The target is a DUF4325 domain-containing protein from Bradyrhizobium.

Target sequence: MTTVIDIGRDFSRTPGGRLISDGPFSGQLFRDRTLAPALKDAVARGEKVTVVLDGPRGYLSSFLEEAFGGLVRFRVFDQKQLSGALEIVARDPFYEPYKRLALRYISEAKPSAIAAG

Starting minibinder sequence: DEEAEKLEYILRFLYRFLYHQGSDEQLEEYYRLAEAGDYEALFKYLMSVLKELDPDLYEAVMEMMR

This is the structural model for those sequences.
């Protein structure tokens, strides 16, 4: 693994809601500024991105759905690319519900008929 | 004991969720139940709050307990 995104260290200890318009440290912001660019580089190199969920006080489900489900919904990547390039880590069992939910959002996401912008 | 350890982690998760996302009234009810020592009622209450405020996260926690 060559790239690690530690959300608590590298993004926020208090992740916010779904969209940038909802407030700071949104799932949209994390996806667009941090997660998607790192994944694009990793996919191009045949490498992986590890996202560590530990650190923050917690996550809203809307944050997780926008950040992770949104990769598929907006056709940034498909599930096969993500299974090869993305690893989501919860080291402390406290974060396991968030990992489970993020993975569910990826697996259940459907590409939007109208591609986001 | 693995079962007891898992429940302890879930209770800590539920409390932290309530503390940051719940109303003052919901948090006060938690403290009342905790002070009374009725931990079965406390757990049920915390799960009901999670279900009300974040149904998706509620389902994820339910799956962990299965």

All structures and binding effects described here come from computation, not from measurement.

## Round 1: Tyr9→Thr/Phe13→Tyr

Both substitutions fall in the binder's first helix, where Tyr9 rests on the target's Pro93 and Phe13 nestles against its Phe94, Pro97 and Tyr98. Upon Tyr9→Thr/Phe13→Tyr, the complex is predicted to form less readily than with the starting design, our reference.

The variant has no reliable bound position. Losing the ring at position 9 or pushing a hydroxyl into the greasy patch around position 13 could each be responsible. Neither change is kept.

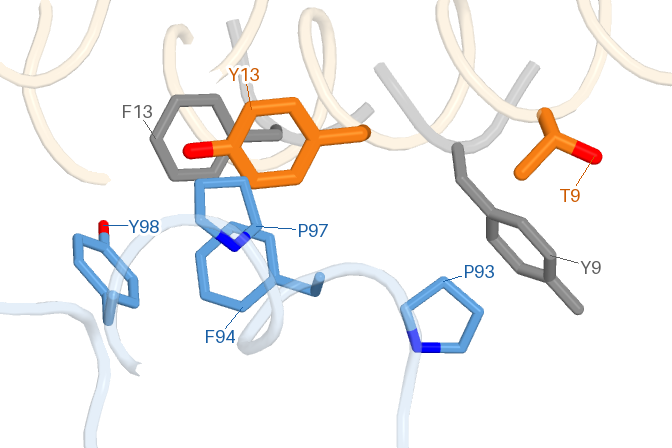
Tyr9→Thr and Phe13→Tyr, with old side chains in gray, new ones in orange, and the target's Pro93, Phe94, Pro97 and Tyr98 in blue. The close-ups each come from a single predicted structure, whose polar contacts are dashed; the discussion ignores those that don't recur across predictions.

## Round 2: Phe17→Tyr/Asp56→Pro

Binder Phe17, in helix 1, has no steady contact with the target. Asp56, in helix 4, lies against target Leu101 and Tyr105, hydrogen-bonds to that tyrosine and forms a salt bridge with Arg104. Modeling suggests that, upon Phe17→Tyr/Asp56→Pro, the binder gains a great deal of affinity, and this variant becomes the reference.

Tyr17 only grazes target Phe94 and Tyr98, while Pro56 settles against target Ser61. Elsewhere, binder Tyr9 gains a hydrogen bond to the backbone of target Pro93, and binder Arg16 and Glu63 form salt bridges with target Asp92 and Arg104, respectively. Arg16 lets go of target Arg57, and binder Val61 leaves target Pro97. Proline may stiffen the start of helix 4 and help reseat the binder, though this round cannot separate the two substitutions.

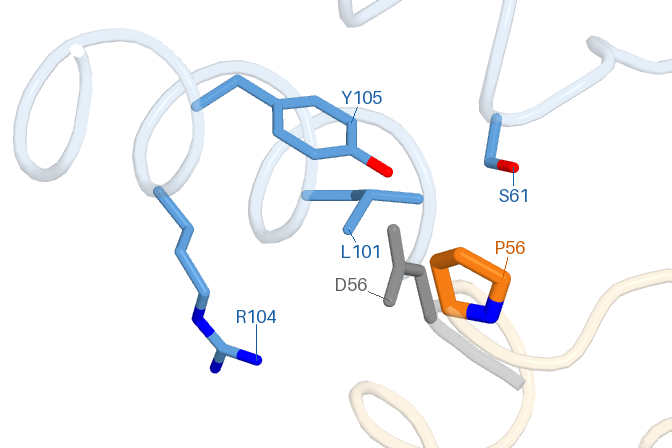
Asp56→Pro with the target's Ser61, Leu101, Arg104 and Tyr105.

## Round 3: Phe13→Leu/Asp54→Leu

Binder Phe13 sits against target Phe94, Pro97 and Tyr98, while Asp54, in a binder loop, touches target Ser61 and hydrogen-bonds to its backbone and side chain. The Phe13→Leu/Asp54→Leu variant's predicted engagement with the target fades sharply, so the reference stands.

No dependable complex emerges. Leucine offers neither the flat face of phenylalanine nor the hydrogen-bonding oxygens of aspartate, and either loss might matter.

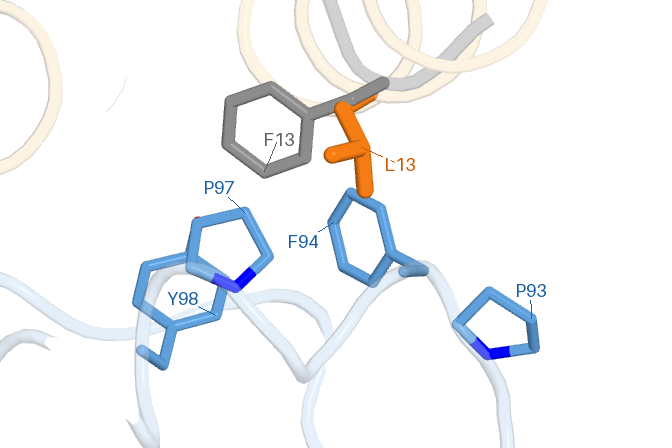
Phe13→Leu, with the variant laid onto the earlier design's pose, beside target Pro93, Phe94, Pro97 and Tyr98.

## Round 4: Asp54→Glu

This substitution keeps the charge of binder Asp54, the partner of target Ser61, but adds a carbon to its side chain. By prediction, Asp54→Glu leaves the binder holding the target less tightly, and it is dropped.

Glu54 preserves the hydrogen bonds to Ser61 but now leans on target Leu60. Binder Pro56 also picks up target Leu101, and binder Val61 regains target Pro97. These contacts do not explain the decline, though a longer, floppier side chain may cost more to hold in place.

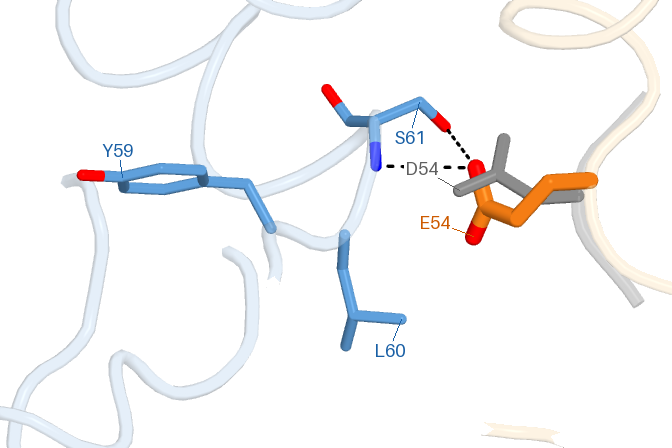
Asp54→Glu beside the target's Tyr59, Leu60 and Ser61.

## Round 5: His20→Arg

His20, in the binder's first helix, lies against Arg57 in a target loop. Upon His20→Arg, the complex is computed to form far less readily, and the reference keeps its histidine.

The variant cannot be placed on the target with confidence. A long, positive side chain may be hard to accommodate beside Arg57, at least in this version of the binder.

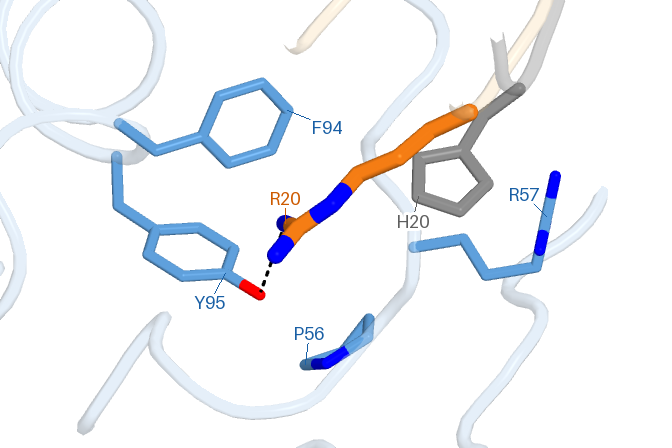
His20→Arg with the target's Pro56, Arg57, Phe94 and Tyr95.

## Round 6: Asp54→Val

Here the binder's loop aspartate, hydrogen-bonded to target Ser61, gives way to a branched, nonpolar residue. Modeling suggests that, upon Asp54→Val, the binder loses much of its affinity, so Asp54 stays.

There is no trustworthy bound structure to inspect. Valine's side chain cannot accept hydrogen bonds, so the loop plausibly loses its anchor on Ser61.

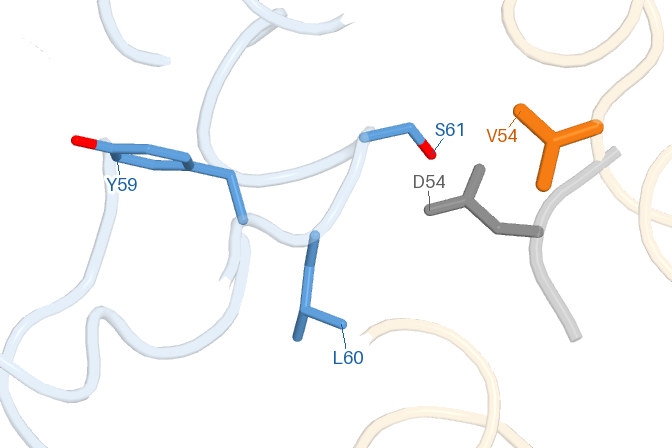
Asp54→Val near target Tyr59, Leu60 and Ser61.

## Round 7: Glu35→Ala/Pro56→Asp

Binder Glu35, in helix 2, makes no lasting contact with the target, while binder Pro56 rests on target Ser61. The Glu35→Ala/Pro56→Asp variant's engagement is expected to fade markedly, and the reference is unchanged.

Ala35 stays out of the interface too. Asp56 returns to target Leu101 and Tyr105, including the hydrogen bond to the tyrosine, but without its earlier salt bridge. Together with round 2, this suggests that proline's rigidity is worth more than aspartate's contacts, although an effect of Ala35 on the fold cannot be excluded.

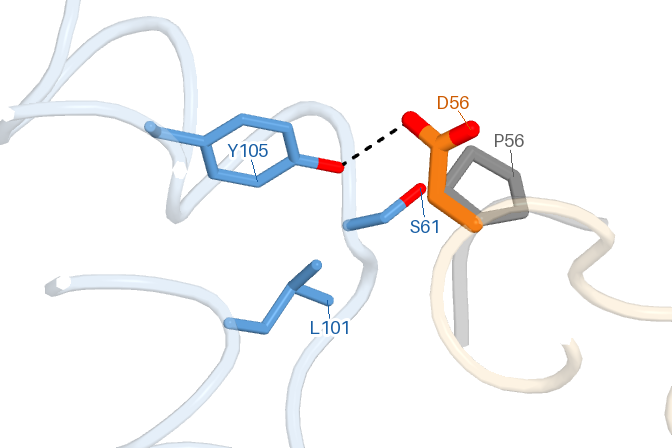
Pro56→Asp with the target's Ser61, Leu101 and Tyr105.

## Round 8: Asp54→Leu

Leucine again replaces the binder aspartate that holds target Ser61, this time with binder Phe13 left alone. Asp54→Leu is predicted to leave the binder attached far less tightly, and it is discarded.

Again no convincing bound arrangement appears. This substitution alone is enough for a setback like that of round 3, which leaves the effect of Phe13→Leu unknown. Glutamate, valine and leucine all trail aspartate, suggesting that the site needs both short reach and hydrogen bonding.

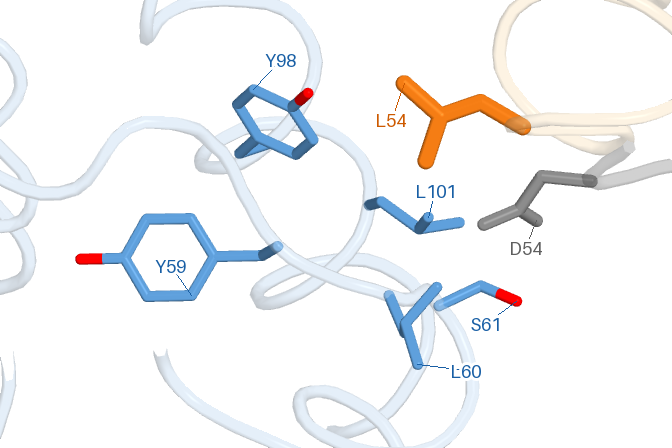
Asp54→Leu, with the variant laid onto the earlier design's pose, near target Tyr59, Leu60, Ser61, Tyr98 and Leu101.

## Round 9: Gln21→Met

Gln21, in binder helix 1, only brushes target Gly58. Upon Gln21→Met, the modeled complex forms more readily, making this the new reference.

Met21 lies against target Arg57 and Leu60. Its flexible, nonpolar side chain probably suits the leucine and the hydrocarbon stem of the arginine better than a polar amide does.

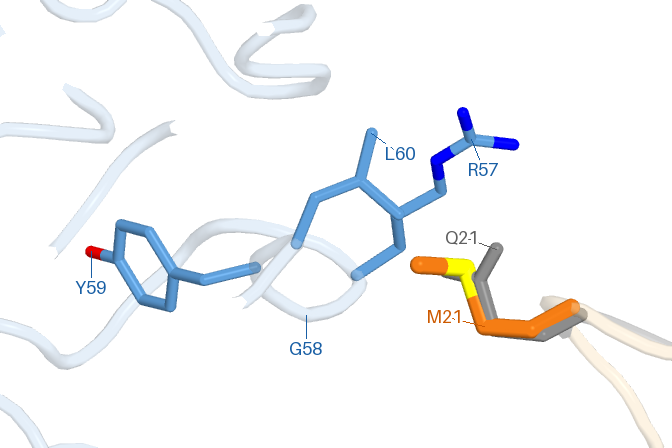
Gln21→Met alongside target Arg57, Gly58, Tyr59 and Leu60.

## Round 10: His20→Asn

Binder His20, resting on target Arg57, is exchanged for a smaller amide. Modeling suggests that, upon His20→Asn, the binder gains affinity, and the substitution joins the reference.

Asn20 still touches Arg57 and adds hydrogen bonding that involves both its own backbone and the arginine's. A compact, neutral side chain may let the helix and the target loop meet at a better geometry.

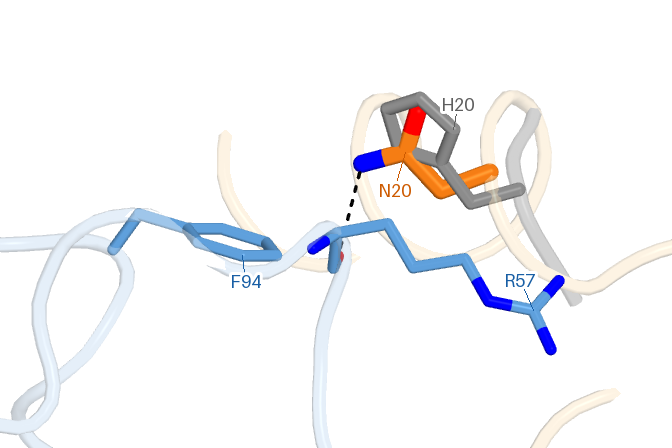
His20→Asn with the target's Arg57 and Phe94.

## Round 11: Leu57→Trp

The binder's Leu57, in helix 4, tucks in among target Pro97, Tyr98 and Leu101. The Leu57→Trp variant's computed engagement with the target falls steeply, so leucine is retained.

The variant finds no well-defined place on the target. Leucine probably fills the available room already, and tryptophan's bulky double ring would push the surfaces apart.

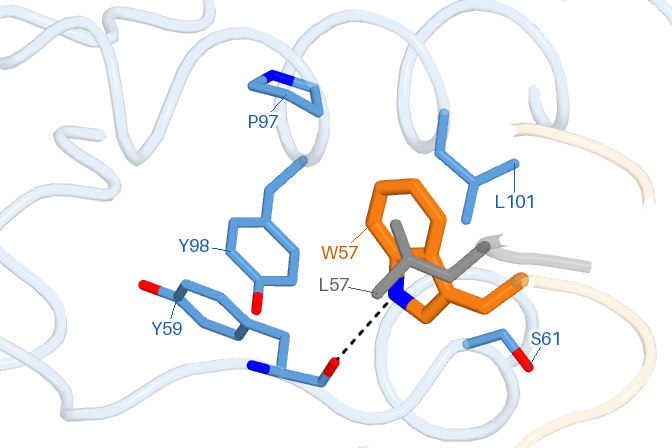
Leu57→Trp among target Tyr59, Ser61, Pro97, Tyr98 and Leu101.

## Round 12: Ala60→Leu

A turn further along helix 4, binder Ala60 scarcely reaches target Arg100, Leu101 and Arg104. Ala60→Leu is expected to leave the binder gripping the target more tightly, and the variant becomes the reference.

The binder's new Leu60 presses against target Pro97, Arg100 and Leu101. Alanine seems to leave a gap that leucine can fill. Set beside round 11, this suggests that extra bulk helps where the existing side chain falls short of the surface.

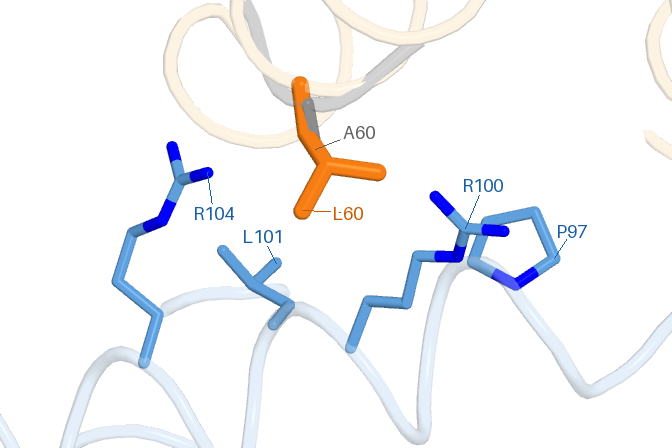
Ala60→Leu with target Pro97, Arg100, Leu101 and Arg104.

## Round 13: Leu18→Val

Binder Leu18 belongs to helix 1 but has no persistent contact with the target. Upon Leu18→Val, the complex is predicted to form about as readily, and the reference keeps leucine.

Val18 makes no steady contact either, which is probably why the smaller side chain matters so little.

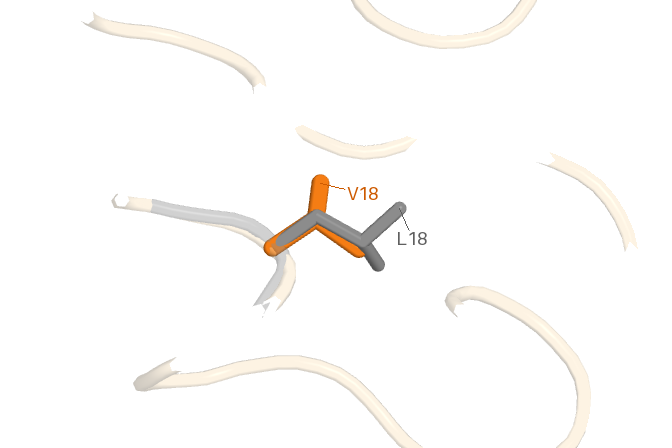
Leu18→Val, with no target residue close enough to be drawn.

## Round 14: Tyr17→Asp

Binder Tyr17 skims target Phe94 and Tyr98 from helix 1. Modeling suggests that, upon Tyr17→Asp, the binder suffers a large loss of affinity, so tyrosine stays.

Asp17 gains a hydrogen bond to Tyr98, but binder Leu57 loses its contact with that same residue. The new bond probably cannot repay the cost of removing a ring and placing a charge beside an aromatic patch. Even a residue with faint contacts may support the packing around it.

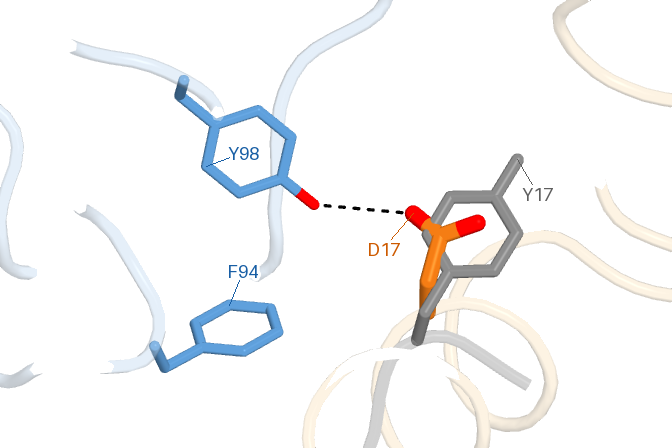
Tyr17→Asp beside the target's Phe94 and Tyr98.

## Round 15: Tyr9→Ser/Asn20→Arg

In helix 1, binder Tyr9 and Asn20 touch and hydrogen-bond to target Pro93 and Arg57, respectively. The Tyr9→Ser/Asn20→Arg variant's modeled engagement fades, and neither substitution is carried forward.

Ser9 has no steady hold on the target. Arg20 keeps the interactions with Arg57, reaches target Phe94 and hydrogen-bonds to target Tyr95. Binder Met21 gains contact with target Gly58, while binder Phe13 loses target Tyr98. Arginine can apparently fit here, so the missing tyrosine may be the problem, but round 5 gives reason to suspect both changes.

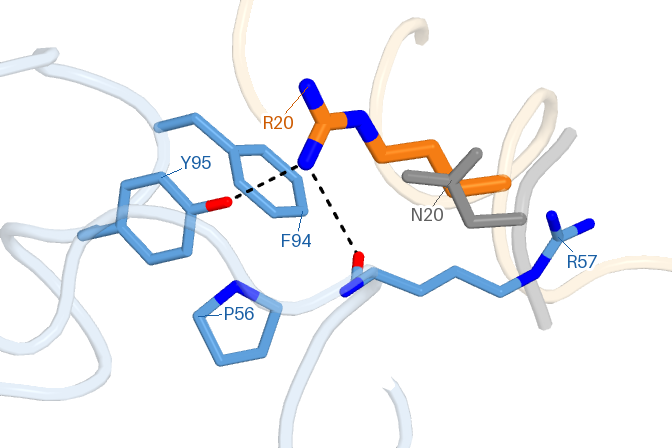
Asn20→Arg with target Pro56, Arg57, Phe94 and Tyr95.

## Round 16: Asn20→Asp

Binder Asn20, hydrogen-bonded to target Arg57, is replaced by a negative residue of nearly the same shape. In the prediction, Asn20→Asp leaves the binder holding on far less tightly, and the reference stands.

Asp20 still rests on Arg57, but the hydrogen bonds vanish and no salt bridge replaces them. A new hydrogen bond from binder Arg16 to target Tyr95 does not compensate. Asparagine's amide can donate a hydrogen bond to a backbone carbonyl, whereas aspartate's carboxylate cannot, and that likely matters more here than opposite charge.

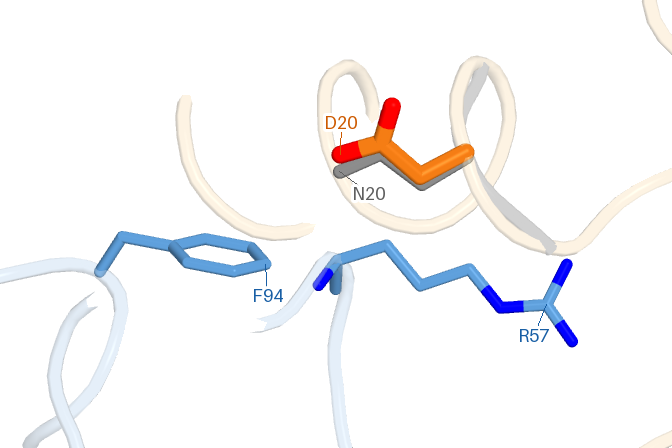
Asn20→Asp next to target Arg57 and Phe94.

## Round 17: Lys51→Arg

Lys51, in binder helix 3, has no regular contact with the target. Upon Lys51→Arg, the complex is expected to form about as readily, and the reference keeps lysine.

Arg51 also stays clear of the interface and carries the same charge, which plausibly explains the unchanged result.

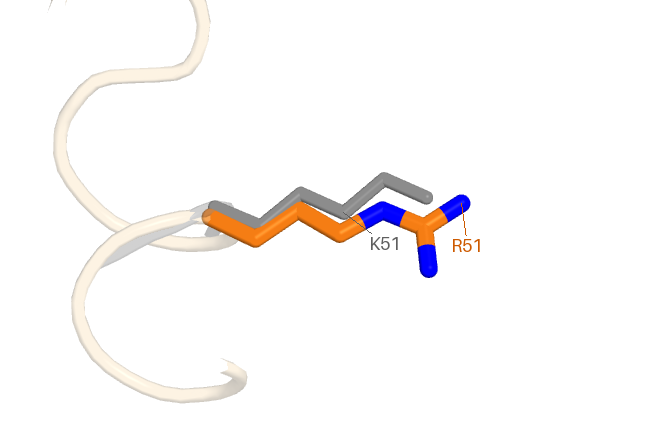
Lys51→Arg, with no target residue near enough to show.

## What the target wants from a binder

The best design overall is the reference from round 12. It carries Phe17→Tyr/His20→Asn/Gln21→Met/Asp56→Pro/Ala60→Leu and is predicted to bind far better than the starting design, with a confidently modeled interface.

Final sequence: DEEAEKLEYILRFLYRYLYNMGSDEQLEEYYRLAEAGDYEALFKYLMSVLKELDPPLYELVMEMMR

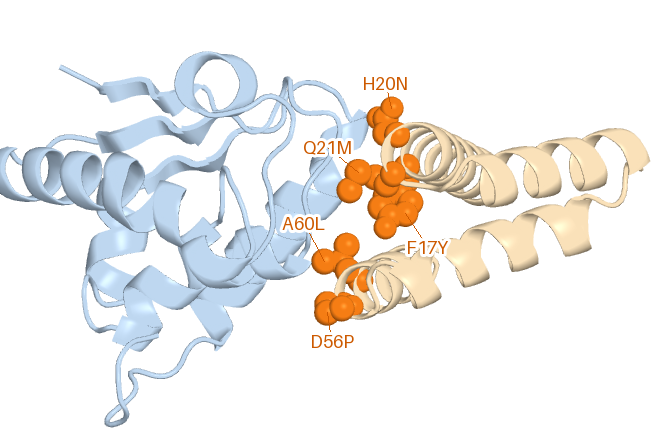
The whole final complex, with the target in pale blue, the binder in pale orange and side chains that differ from the start as orange spheres.

The predictions favor a nonpolar center fitted to the target's helical surface at Phe94, Pro97, Tyr98, Arg100 and Leu101. The binder covers it with an aromatic ring at Phe13 and medium-sized hydrophobic side chains at Leu57, Leu60 and Met64. Binder Tyr9 adds packing and a hydrogen bond at target Pro93, and Tyr17 appears to support the edge of the patch.

Around that center, they favor short polar anchors: a neutral asparagine at binder position 20 for target Arg57, and an aspartate at 54 for target Ser61. Binder Arg16 and Glu63 supply salt bridges to target Asp92 and Arg104. Methionine is preferred to glutamine at binder position 21, although it is not among the final model's main contacts. Proline appears preferable at 56, with the caveat that it is never tested alone.

The predictions argue against a longer or nonpolar side chain at binder position 54, a charged one at 20, aspartate at 17 and tryptophan's bulk at 57. Shrinking Tyr9 also looks risky, though that evidence comes only from paired substitutions.